# Editing a nanobody against truncated RcsB

The target was a truncated form of RcsB, a response regulator from Enterobacteriaceae. The site combined hydrophobic strand residues, part of a helix, and loops bearing acidic side chains.

Target sequence: MNNMNVIIADDHPIVLFGIRKSLEQIEWVNVVGEFEDSTALINNLPKLDAHVLITDLSMPGDKYGDGITLIKYIKRHFPSLSIIVLTEPPRKSWRLNSLRKR

Starting nanobody: EVQLVESGGGLVQAGGSLRLSCAASGFTFSLSIMTWYRQAPGKEREWVAAILVNGNTFYADSVKGRFTISRDNSKNTVYLQMNSLKPEDTAVYYCNVLAFFRGAGLTPYWGQGTQVTVSS

Backbone model:
């Protein structure tokens, strides 16, 4: 069986832990990397056979930045990687539940 | 709110085919991973297939080669084409999307399901 390989990225270790624990309950999913900054993420992407990146928009990483700039860089250099942007839980005034495009 | 509505189930003879549909709303469908699960009587819900944003697909071994997952982003719909059906495929089939929240982690959203019955 060829499982879905997932990378998670967020500058808060508690968020990484929570997402990883949730993904560990899914038998067809493998977590193959966790990163707290965009430089570490980008430098390791070529070494990982990943299908999906689940990422926060805001994190440190002077070389590659964050936010939309980082997402555009990843799409250009790793076009086979699907990107899911972490959002805040729903509130009455706003809600994000998948990748946002600017 | 997230809504997923499965359709296309029914009664079919072994060796036959069915195409399931799942109409989706309340989230950005074109940016989401869509999956199918199934649950046979007396058994736990099991994963069947997944399709990524970029069109890559993944299948459980029990359905590989017989089932095809696809998506139409213009219709906010995911499909499951089921060929060479066996009595073991008899189950309620569920469409599912996973939402990823920083504070709440992973939240699955499920449809109501559609019954598939394969007679011998």

Structures and outcomes here were all computed, and no affinity was measured. Numbering runs sequentially along each chain, without an antibody scheme. Every edit was made in the binder, on the best design so far, which began as the starting nanobody.

## Mutant 1

The short version for L to Y at position 52 with A to G at position 99: likely far worse binding. In CDR2, L52 had rested against target M4 and V52, while A99 in CDR3 had no consistent contact. The mutant could not be docked reliably, and either edit might have been responsible.

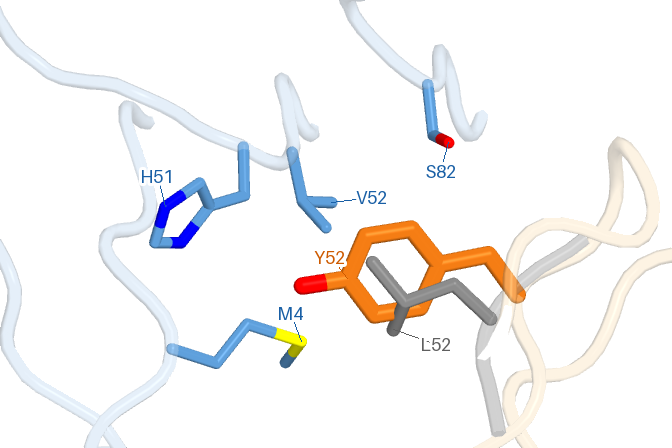
L to Y at position 52 near target M4, H51, V52 and S82, with the old side chain gray, the new one orange and the target blue. The close-ups each come from a single predicted structure, whose polar contacts are dashed; the text follows the consensus of the predictions, so the two can differ.

## Mutant 2

L to F at position 52, alone, made predicted binding far weaker, again with no dependable pose. Phenylalanine is hydrophobic too, so shape was probably the problem: the space beside target M4 and V52 seemed to suit leucine but neither aromatic ring.

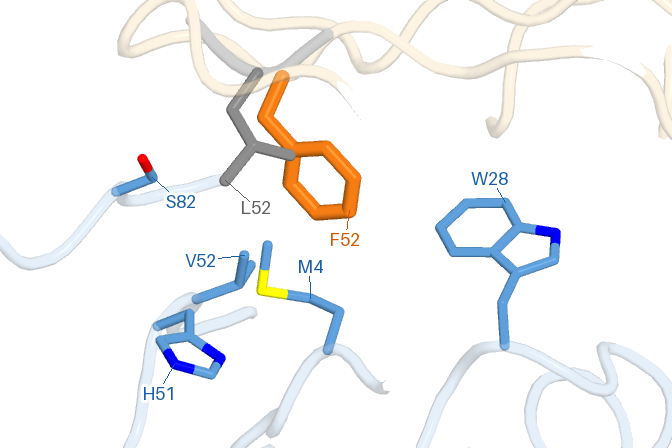
L to F at position 52, with target M4, W28, H51, V52 and S82.

## Mutant 3

What T to H at position 28 and F to Q at position 58 did to predicted binding was weaken it greatly, leaving the pose uncertain. Binder T28 in CDR1 had made no lasting contact, whereas F58 in CDR2 had covered target N3, M4 and H51. Losing that ring was the likelier cause, though it was not tested alone.

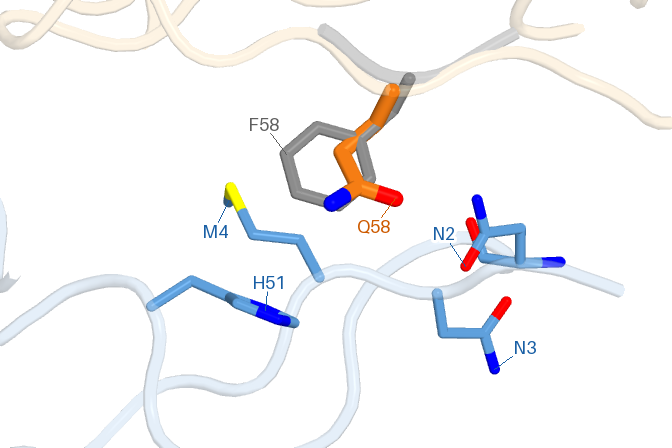
F to Q at position 58, with target N2, N3, M4 and H51.

## Mutant 4

Following L to F at position 106, the target was predicted to be bound about as well as by the best design so far. This CDR3 residue lost its contact with target S22, and the pose shifted. Binder F100 reached target L23 and F101 reached target W94, but binder R102 lost its salt bridge to target E88. Gains and losses may have cancelled, and the edit was dropped.

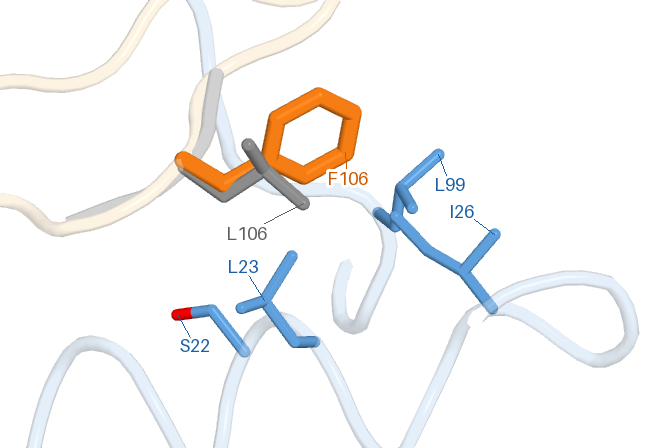
L to F at position 106, with target S22, L23, I26 and L99.

## Mutant 5

For F to H at position 58 with F to I at position 101, the verdict was likely far worse binding, with no trustworthy pose. One ring had lain on target N3, M4 and H51, the other, in CDR3, on target P89 and P90. Smaller, polar histidine may have covered its patch poorly, but the edits could not be separated.

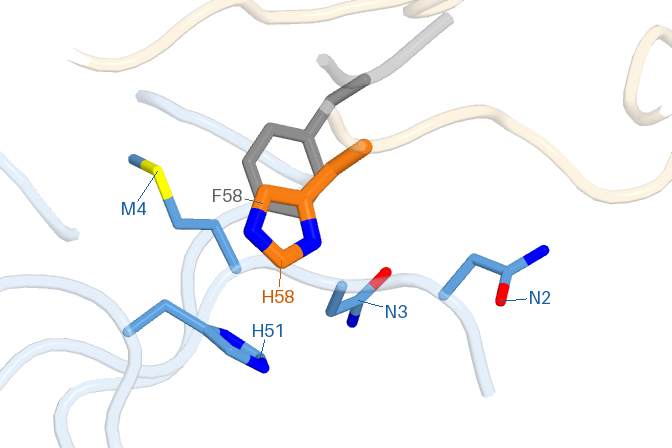
F to H at position 58, with target N2, N3, M4 and H51.

## Mutant 6

G to S at position 103 made predicted binding stronger. This CDR3 glycine had only grazed target P89, whereas serine hydrogen-bonded to target E88. Binder R102 gave up its salt bridge to that glutamate, but the exchange was apparently worthwhile, as a small hydroxyl side chain is a good partner for a carboxylate. The mutant became the best design so far.

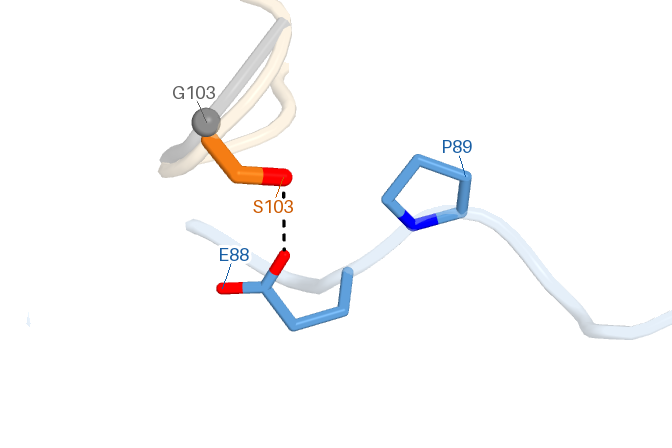
G to S at position 103, with target E88 and P89.

## Mutant 7

What L to T at position 31 and F to Y at position 101 did to predicted binding was strengthen it. In CDR1, position 31 went from no regular contact to brushing target I84. Tyrosine extended the ring's contacts from target E88 and P89 to T87 and P90 as well. Binder L98 also met target W28, and binder F100 met target L23. The broader packing may have helped, though neither edit was isolated. Both were carried forward.

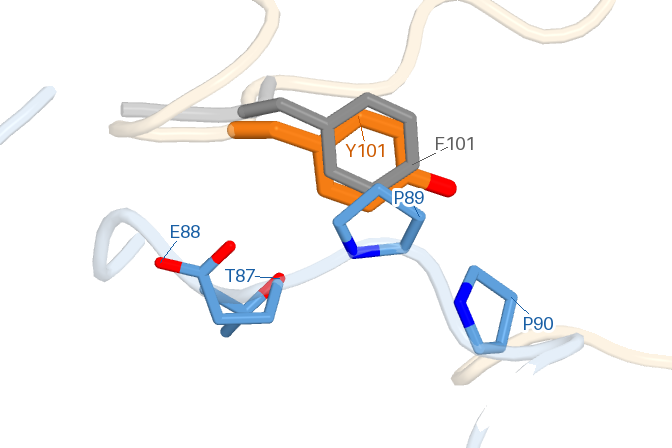
F to Y at position 101, with target T87, E88, P89 and P90.

## Mutant 8

After Y to F at position 101 and L to V at position 106, predicted binding matched that of the best design so far. The ring lost target T87, while valine stayed on target S22 and L23 and added a backbone hydrogen bond to S22. The new contacts of binder L98 and F100 disappeared, so neither they nor the tyrosine hydroxyl looked essential. The edits were not kept.

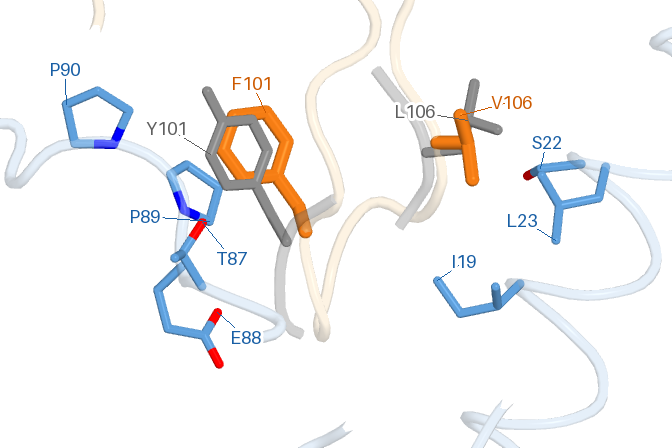
Y to F at position 101 and L to V at position 106, with target S22, L23 and T87 to P90.

## Mutant 9

The short version for Y to L at position 101 with S to I at position 103: likely worse binding. Leucine touched only target P89, and isoleucine, having no hydroxyl, could not keep the hydrogen bond to target E88. Binder R102 also lost a salt bridge to target D11. Removing the glutamate's polar partner plausibly contributed, consistent with mutant 6.

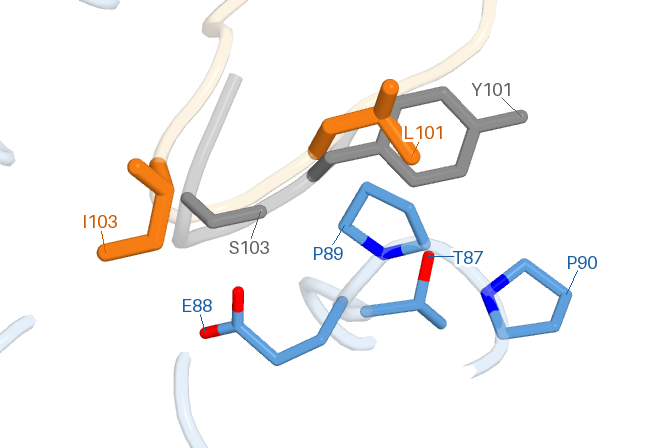
Y to L at position 101 and S to I at position 103, with target T87 to P90.

## Mutant 10

F to W at position 58 with Y to S at position 101 made predicted binding no different, and the pair was set aside. Tryptophan preserved the packing on target N3, M4 and H51 and hydrogen-bonded to the N3 backbone. Serine kept target E88 and P89 but lost T87 and P90. Either the ring at 101 was dispensable or tryptophan compensated for it.

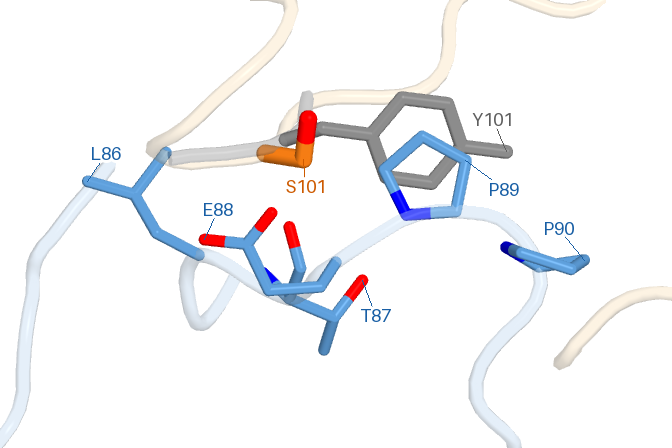
Y to S at position 101, with target L86 to P90.

## Mutant 11

What I to N at position 33 and R to S at position 102 did to predicted binding was weaken it severely. In CDR3, R102 had formed salt bridges with target D10, D11 and D56, hydrogen bonds with target H12 and the T87 backbone, and packing against target V15 and L86. Short, neutral serine held none of this. In CDR1, asparagine traded packing on target M4 and I84 for a hydrogen bond to target S82. The pose moved, and binder T35, Y37 and A50 left target W28. Losing arginine probably mattered greatly, but both edits removed contacts.

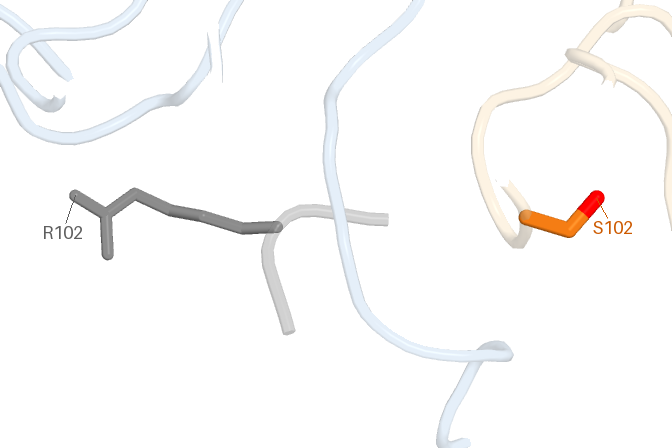
R to S at position 102, with the old binder laid onto the new pose and no target residue close enough to draw.

## Mutant 12

Following F to Y at position 58 and F to L at position 100, the target was expected to be bound far worse than by the best design so far. Tyrosine lost target N3. Leucine stayed on target I54 and I84 but lost L23 and the backbone hydrogen bond to target T87. The larger phenylalanine may have helped seat CDR3, although the tyrosine could share the blame.

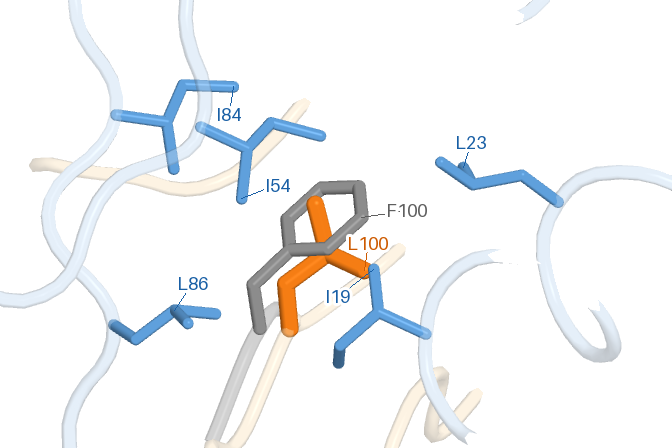
F to L at position 100, with target I19, L23, I54, I84 and L86.

## Mutant 13

For I to K at position 33 with F to L at position 100, the verdict was likely far worse binding, and no reliable pose emerged. Lysine put a charge where isoleucine had met hydrophobic target M4 and I84, which is usually costly. Leucine again replaced the ring over target L23, I54 and I84, so either edit might have sufficed.

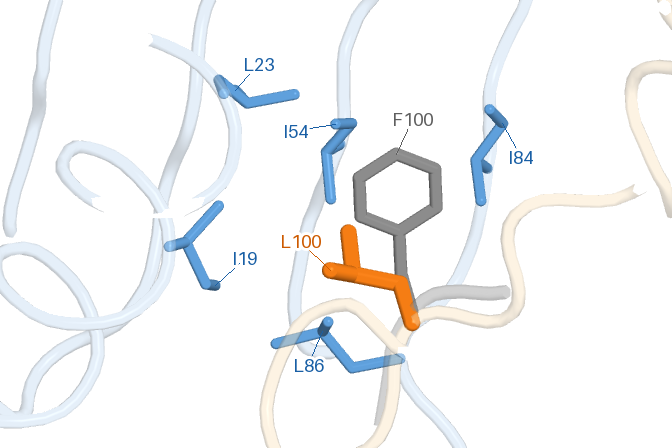
F to L at position 100, with target I19, L23, I54, I84 and L86.

## Mutant 14

T to N at position 35 left predicted binding essentially unchanged. Both side chains lay against target W28, suggesting that this CDR1 position accepted either small polar residue. Threonine stayed.

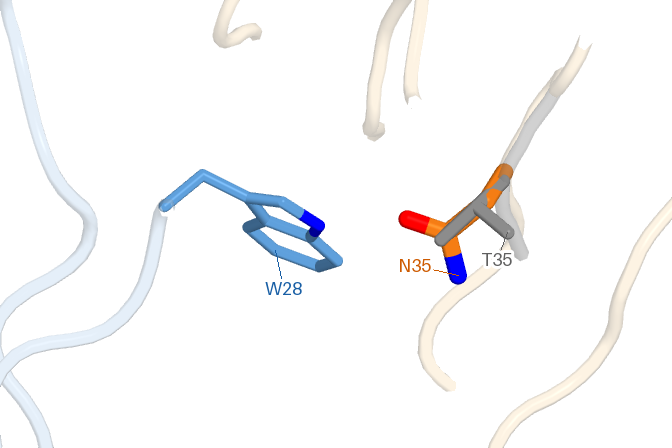
T to N at position 35, with target W28.

## Mutant 15

What N to Y at position 54 and L to S at position 106 did to predicted binding was weaken it. In CDR2, tyrosine exchanged a hydrogen bond to the target S80 backbone for packing on target L81 and S82. Serine hydrogen-bonded to target S22 but gave up packing on S22 and L23. Since position 106 had lost its contact without penalty in mutant 4, the asparagine was perhaps the greater loss.

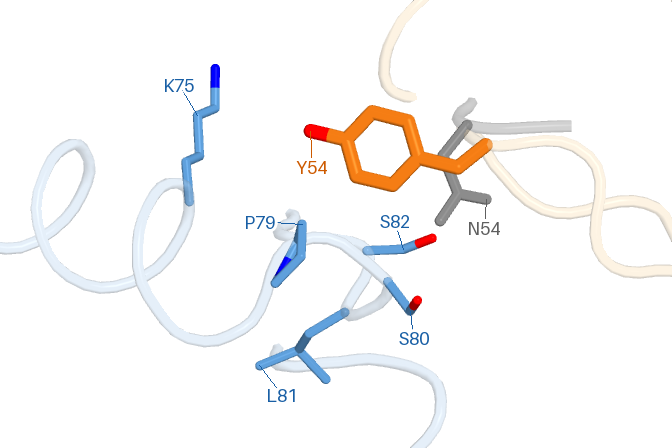
N to Y at position 54, with target K75 and P79 to S82.

## Mutant 16

Following V to P at position 53 and N to R at position 56, the target was predicted to be bound better than by the best design so far. These CDR2 positions had only skimmed target S82 and S80, respectively. Proline now packed on S82 and may have stiffened the loop, while the long arginine lay against target H51 and hydrogen-bonded to it. Binder I33 regained target V52, though binder L98 and F100 lost target W28 and L23. The credit could not be divided, and both edits were kept.

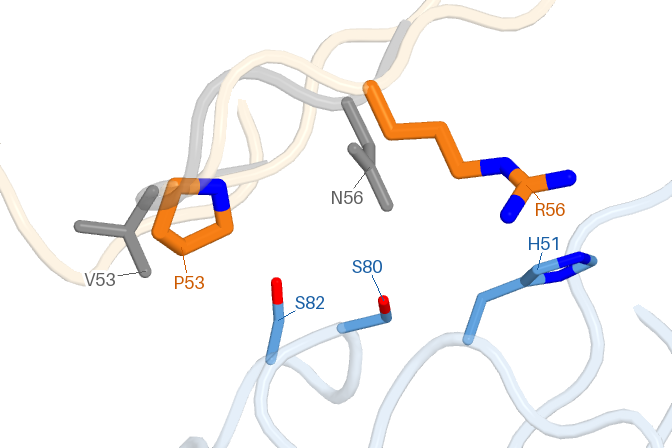
V to P at position 53 and N to R at position 56, with target H51, S80 and S82.

## Mutant 17

The short version for T to Q at position 107: likely no change. This CDR3 threonine had no persistent contact, and glutamine only just reached target N97, probably too peripherally to matter. It was not adopted.

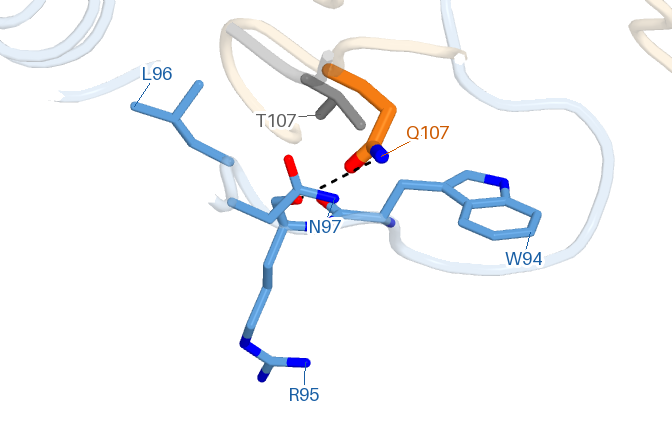
T to Q at position 107, with target W94 to N97.

## The final design

Mutant 16 was the best overall, with a confidently modelled interface and far better predicted binding than the start. It carried the new residues T31, P53, R56, Y101 and S103.

Final sequence: EVQLVESGGGLVQAGGSLRLSCAASGFTFSTSIMTWYRQAPGKEREWVAAILPNGRTFYADSVKGRFTISRDNSKNTVYLQMNSLKPEDTAVYYCNVLAFYRSAGLTPYWGQGTQVTVSS

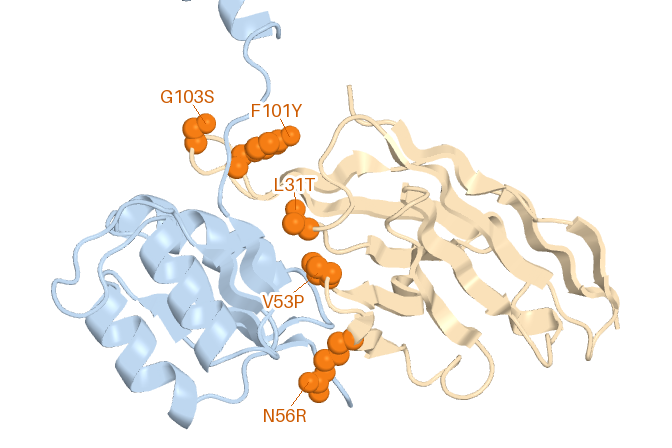
The final complex, with the target pale blue, the binder pale orange and side chains that differ from the start as orange spheres.

## What this target wants

The predictions favored hydrophobic cover over target M4, V52, I54 and I84, supplied by binder I33, L52 and F100, with phenylalanine or perhaps tryptophan at 58 over target N3, M4 and H51. Binder T35, Y37, W47 and A50 surrounded target W28. They also favored a long cation, binder R102, at target D10, D11 and D56, and a small hydrogen-bonding residue, binder S103, at target E88. In CDR2, the preferred combination was P53, N54 and R56, facing target S82, S80 and H51. Binder positions 35, 101, 106 and 107 tolerated some variation.

The clearest thing to avoid was an aromatic ring at binder position 52. The predictions also disfavored polar or charged residues at 33, glutamine, histidine or tyrosine at 58, leucine at 100, serine at 102, isoleucine at 103 and tyrosine at 54, although each of these was seen only alongside another edit.